# Nanobody side chains at the helical face of a DinB family protein

The target was a DinB family protein from a Planctomycetota bacterium.

Target sequence: MSETDPEKLAERYIAAVDAFDERMRSVPSELVDYRENSESWSARDIALHVADVDQLLGLRLRQILSDESPNLAAINTSANILRLRKARVDRALALEILASTSAMNAALVEILTPDEIARKGHHPHGHDVTAGDIAVFLAMHIEAHVKQIARVLKAAQAR

Starting nanobody, numbered sequentially along the chain: QVQLQESGGGLVQPGGSLRLSCAASGFTDGLAVMGWFRQAPGKEREFVAASNSRLGTTNYADSVKGRFTISTDNAKNTVYLQMNSLNSGDTAVYYCAARRNPYVPTERPRYYYYWGQGTQVTVSS

Structure prediction before any mutation:
């Protein structure tokens, strides 16, 4: 609720993307695949996950804006990261994807009307979410993962 | 952290020229856009010029086209603003700005994550 200004939401989101890009590039190549244990993610895993979720949230935003009460798309993100890790997808590709998808998503967020902000979709877990909720989560999700990269890098350097 | 340092500001007569420099230091890998904004007293910060190294493009505000030229020295992570035919309307604090995303609108100060401290340019007789 606290932030309903579309321009401020877009600003927050793009700032988070820039912070993520900076932090991810700062991880040394020799540490990018470090994992604390078999249940943990590496910096590369985090980059791949963030790029995937940004695409997913962007799709959900478009569903809400173009359909009446749509059933929102879902991905098993944990299973997908395992697949992408096996494929050895580079963090550079993830950063490029994020830069381009976030620019387009921000353009949509920036012009949301009050009626559009309130439009609903049905989340896979059985509750409703609004376009406004998606716009906030686009930023919050990335912000959380910027902190996660910092923790993973600190752990890698301490070993 | 990226730090931006401007230099080259000062006092100049109408019709004169000045060259501003902005050097980026810190984690500069991935900086895609560097440019200049300016702010006169009582006015909002306004776009002047930017260079997008990822796309190979430059953009200028209409008020400075033909008089100002932006250029870069990528080896030094430095952007320059050559300002010719200066007039009193160009008096302002000039800020260097940079960002990593090459695809968001160039003229929107809200989309720039890194900012310098500013350098004063004063055009007076």
């Amino acid at each position: 609720m606290s932030e309903t200004d579309p321009e401020k939401l877009a600003e927050r989101y793009i700032a988070a993307v820039d912070a993520f890009d900076e932090r991810m590039r700062s991880v040394p190549s020799e540490l990018v695949d470090y994992r604390e244990n078999s249940e943990s993610w590496s910096a590369r895993d985090i980059a791949l996950h963030v790029a995937d979720v940004d695409q997913l949230l962007g799709l959900r935003l478009r569903q809400i804006l173009s359909d009446e009460s749509p059933n929102l798309a879902a991905i098993n993100t944990s299973a997908n990261i395992l697949r992408l890790r096996k494929a050895r997808v580079d963090r550079a590709l993830a950063l490029e994807i994020l830069a381009s998808t976030s620019a387009m998503n921000a353009a949509l967020v920036e012009i949301l009307t009050p009626d559009e902000i309130a439009r609903k979709g049905h989340h896979p877990h059985g509750h409703d979410v609004t376009a406004g909720d998606i716009a906030v989560f686009l930023a919050m999700h990335i912000e959380a993962h910027v902190k996660q990269i910092a923790r993973v890098l600190k752990a890698a350097q301490a070993r | 952290q990226v730090q931006l340092q401007e230099s080259g500001g000062g006092l100049v007569q109408p019709g004169g020229s000045l060259r501003l420099s902005c050097a980026a230091s810190g984690f500069t890998d991935g900086l895609a856009v560097m440019g200049w904004f300016r702010q006169a007293p009582g006015k909002e910060r306004e776009f002047v010029a930017a260079s997008n190294s990822r796309l190979g493009t430059t953009n200028y505000a209409d008020s400075v086209k033909g008089r100002f030229t932006i250029s870069t020295d990528n080896a030094k992570n430095t952007v320059y603003l050559q300002m010719n035919s200066l007039n009193s309307g160009d008096t302002a604090v000039y800020y260097c700005a940079a960002r990593r995303n090459p695809y968001v609108p160039t003229e929107r100060p809200r989309y720039y994550y890194y900012w310098g401290q500013g350098t004063q340019v004063t055009v007076s007789s």

All structures and binding effects described here were inferred by computation, and none was measured.

## CDR3 and the neighbouring loops

The first mutant carried N101→D and Y114→F, both in CDR3, and its modelled interface deteriorated sharply against the parent, the starting design. N101 had hydrogen-bonded to target S102 and the backbone of target A99, and Y114 to target E22. Aspartate lacks the amide donor and phenylalanine the hydroxyl, so either swap may have mattered, but no reliable pose emerged.

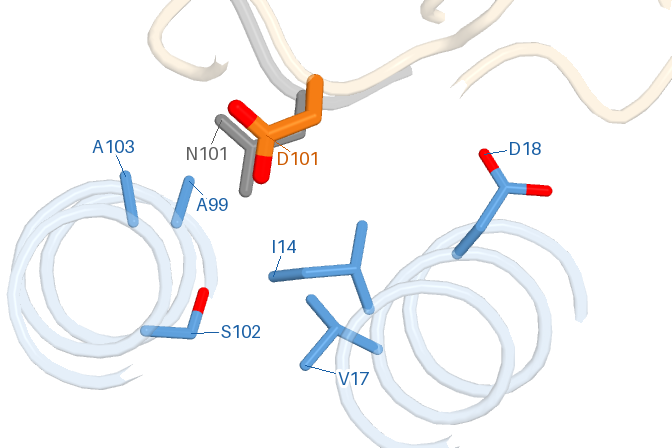
N101→D near target A99 and S102, with the old side chain gray, the new one orange and target residues blue. The close-ups each come from a single predicted structure, whose polar contacts are dashed; the text follows the consensus of the predictions, so the two can differ.

R54→F in CDR2, together with Y114→E, gave a predicted loss. R54 had formed a salt bridge with target E96, albeit close to the like-charged target R25, whereas F54 only grazed E96. E114 replaced a hydrogen bond to target E22 with a nearby negative charge. Both changes probably weakened charge complementarity.

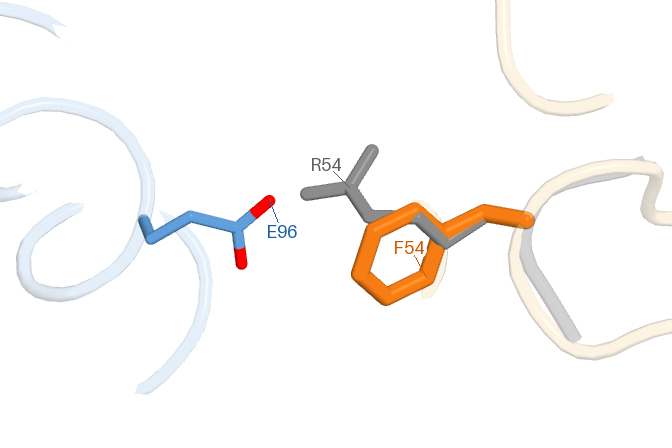
R54→F beside target E96.

The mutant with D29→I in CDR1 and Y113→L in CDR3 was inferior by the score. Y113 had lain across target A15, D18 and A19, but the smaller leucine reached only A15, a plausible cost. Position 29 lost its marginal contact with target R25, and binder F27 left target S26.

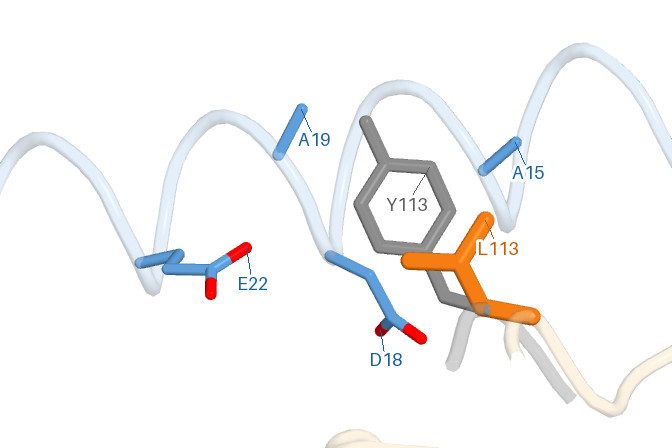
Y113→L with target A15, D18, A19 and E22.

With S53→W in CDR2 and Y113→R, the modelled interface was about as good as before, and the parent was retained. Neither residue at 53 touched the target consistently. R113 kept the contact with target A19 and formed a salt bridge with target E22, which may have offset the lost ring packing.

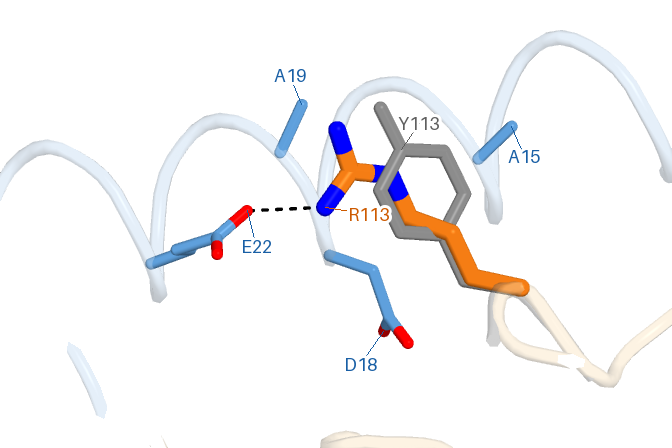
Y113→R with target A15, D18, A19 and E22.

A large predicted loss followed G30→Q in CDR1 and Y114→N. Q30 packed against target R25, which glycine had hardly reached, but the short N114 made no lasting contact in place of the tyrosine's bond to target E22. Binder R100 also lost its packing and backbone hydrogen bond with target D18, suggesting that the disturbance spread along CDR3.

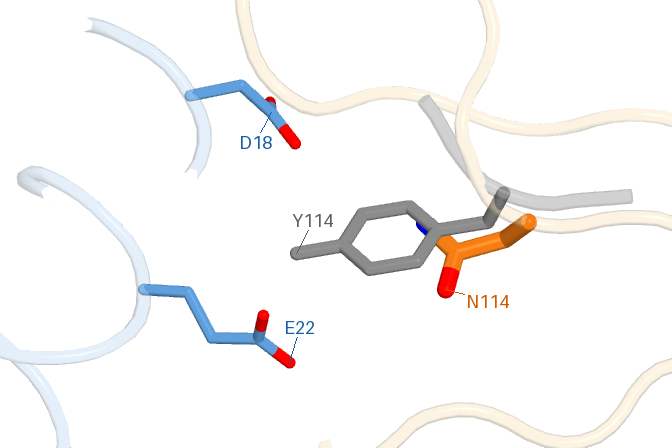
Y114→N near target D18 and E22.

## Positions 100 to 103 and their surroundings

The modelled interface deteriorated greatly with the CDR3 swaps R100→H and P102→L. R100 had rested against target D18, D21 and E22, forming a salt bridge with D21, while P102 only brushed target A99. Histidine is shorter and mostly neutral, and removing proline may have loosened the loop. The mutant could not be placed with confidence.

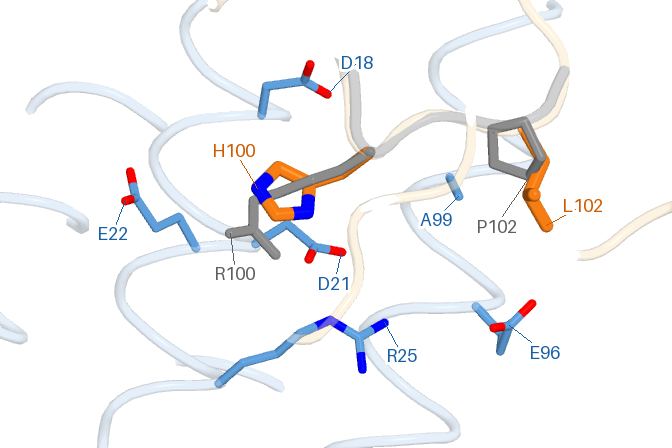
R100→H and P102→L with target D18, D21, E22 and A99.

N101→F combined with Y113→F was far inferior by the score. F101 traded the asparagine's hydrogen bonds for broad packing on target I14, V17, A99, S102 and A103, and F113 lay on target I14, A15 and D18. Meanwhile, binder R100 lost its salt bridge to target D21, and binder Y103 its hydrogen bond to target E96. The added hydrophobic contact at 101 may have come at the expense of this polar network.

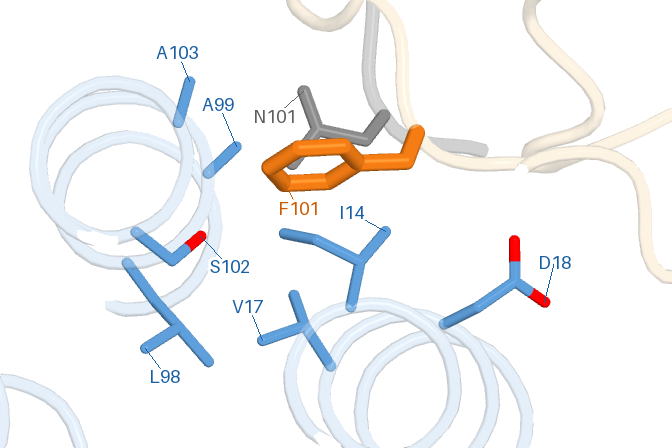
N101→F among target I14, V17, A99, S102 and A103.

Pairing R54→H with R100→Y produced a large predicted loss. The swaps removed the arginines that had paired with target E96 and D21, respectively, and neither replacement carries a dependable positive charge. Lost attraction to the acidic surface was a likely cause, although no convincing pose was available to inspect.

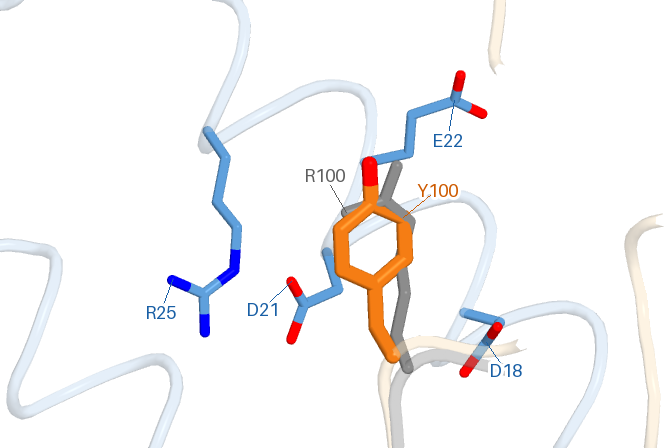
R100→Y with target D18, D21, E22 and R25.

For R100→Q and R110→W, both in CDR3, the modelled interface deteriorated severely. The parent's arginines had formed salt bridges with target D21 and E11, respectively. Glutamine and tryptophan can donate hydrogen bonds but cannot form ion pairs, which may explain why no well-defined complex was obtained.

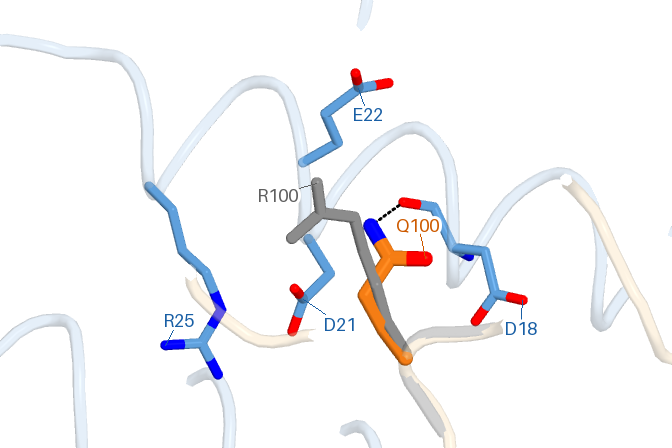
R100→Q with target D18, D21, E22 and R25.

The CDR1 swaps D29→P and G30→P brought no appreciable predicted change and were not kept. P29 remained at the fringe of target R25, while P30 packed against it. Binder T28 gained contacts with target E22, R25 and S26, but binder F27 left S26 and binder Y113 left target D18. The loop appeared to exchange one set of contacts for a comparable one.

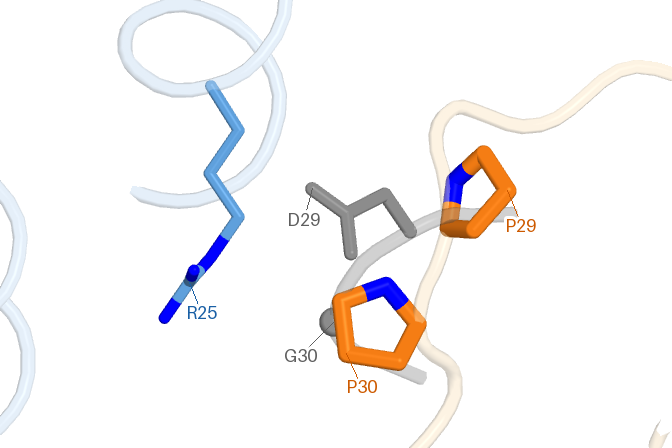
D29→P and G30→P beside target R25.

R100→W with Y103→W in CDR3 scored as far inferior to the parent. Besides the charge at 100, the mutant gave up a tyrosine that had hydrogen-bonded to target E96 and packed on target A99 and S100. The bulky indoles may have suited neither site, but the placement was too uncertain to tell.

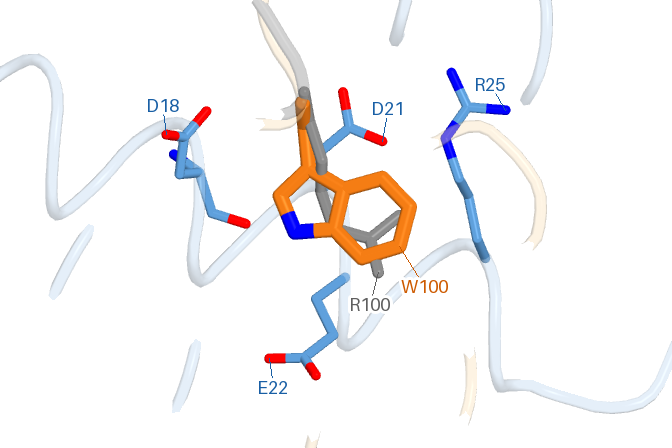
R100→W with target D18, D21, E22 and R25.

## CDR1 and the span of CDR3

The modelled interface improved with D29→E in CDR1 and R108→K in CDR3, and this mutant became the parent. Both swaps conserved charge: E29 still only skimmed target R25, and K108 kept the salt bridge to target E110. Binder R110 switched its salt bridge from target E11 to target E110. That rearrangement may have helped, though the contacts offered no clear explanation.

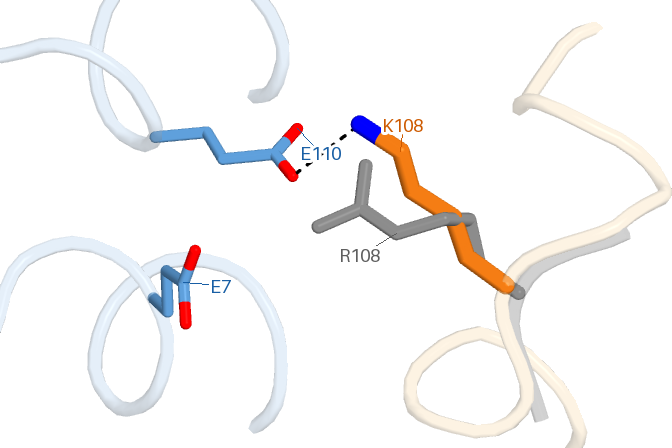
R108→K with target E7 and E110.

F27→V in CDR1, together with Y113→F, yielded a predicted gain, and both were carried forward. V27 packed on target E22 instead of target R25 and S26, and binder R100 lost a salt bridge to E22. F113 shifted from target A19 toward I14 while keeping A15 and D18, a plausible fit for a ring without a hydroxyl. Its earlier appearance in a large loss, beside N101→F, suggested that any benefit depended on the rest of the loop.

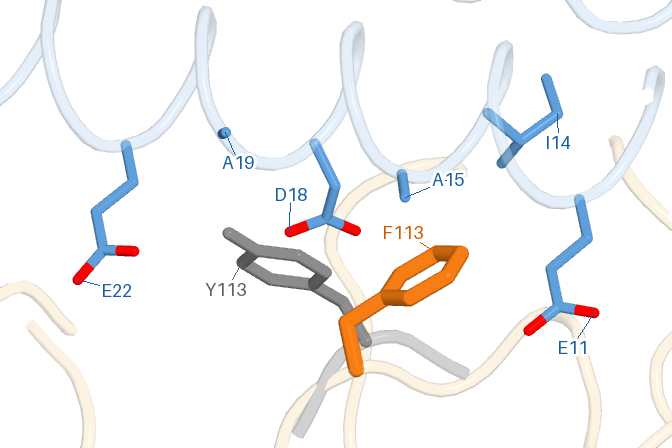
Y113→F with target I14, A15, D18 and A19.

Against this new parent, R100→S and Y103→I caused a large predicted loss. Serine lacks the reach and charge that arginine had brought to target D21, and isoleucine cannot reproduce the tyrosine's hydrogen bond to target E96. The binder's position on the target became uncertain.

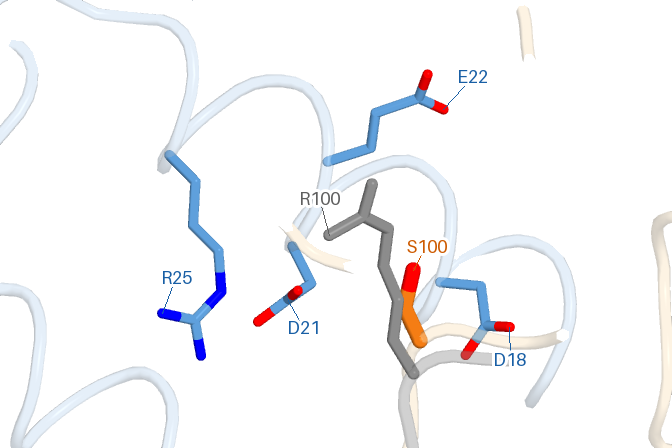
R100→S with target D18, D21, E22 and R25.

The mutant bearing R100→Y and V104→I in CDR3 was also far inferior by the score. I104 packed on target I14 and A103 just as valine had. Y100 kept the backbone hydrogen bond to target D18 and packed on D18, D21, E22 and R25, but formed no salt bridge. Binder V27 left target E22, and binder Y111 left target A10. Packing at 100 seemed unable to replace charge, although the swap was not isolated.

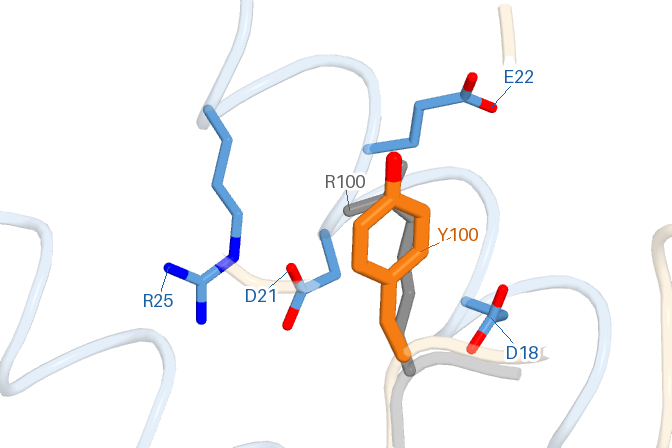
R100→Y with target D18, D21, E22 and R25.

With V27→F in CDR1 and P109→A in CDR3, the modelled interface improved, and both swaps were kept. The restored F27 returned from target E22 to R25 and S26, binder R100 regained its salt bridge to E22, and binder K108 packed against target E110. Neither residue at 109 made a persistent contact, so any effect there was probably through loop conformation. Because swaps in both directions at 27 accompanied gains, its preferred residue remained unsettled.

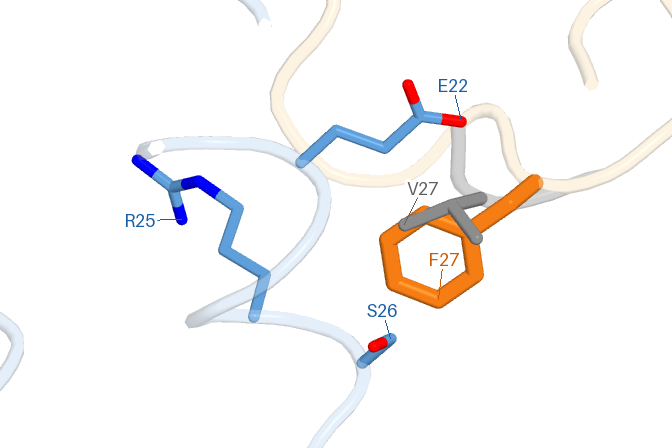
V27→F with target E22, R25 and S26.

## The whole interface

This last mutant was the best overall, far superior to the start by the score and with a confidently modelled interface. It differed from the start by D29→E, R108→K, P109→A and Y113→F.

Final sequence: QVQLQESGGGLVQPGGSLRLSCAASGFTEGLAVMGWFRQAPGKEREFVAASNSRLGTTNYADSVKGRFTISTDNAKNTVYLQMNSLNSGDTAVYYCAARRNPYVPTEKARYYFYWGQGTQVTVSS

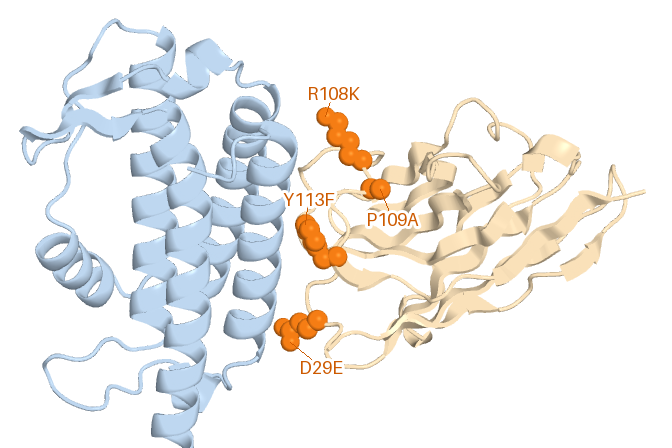
The final complex, with the target pale blue, the binder pale orange and side chains differing from the start as orange spheres.

The predictions favored a CDR3 that met this acidic helical face with positive charges and hydrogen-bond donors, though paired swaps left individual contributions uncertain. The strongest pattern was arginine at binder position 100, among target D18, D21 and E22: every mutant replacing it suffered a large predicted loss. Binder K108 and R110 supplied positive charge at target E110, with R110 also reaching E7, and binder R54 did so at target E96. The favored donors were binder N101 for target A99 and S102, Y103 for target E96, and Y114 for target D18 and E22.

The favored nonpolar contacts centred on target I14, covered by binder V104, Y111 and F113. CDR1 tolerated more variation, including either valine or phenylalanine at 27. The predictions argued against neutralizing the binder's salt-bridging residues, placing acids at 101 or 114, shortening Y114, or trading the hydrogen bonds of N101 for hydrophobic bulk.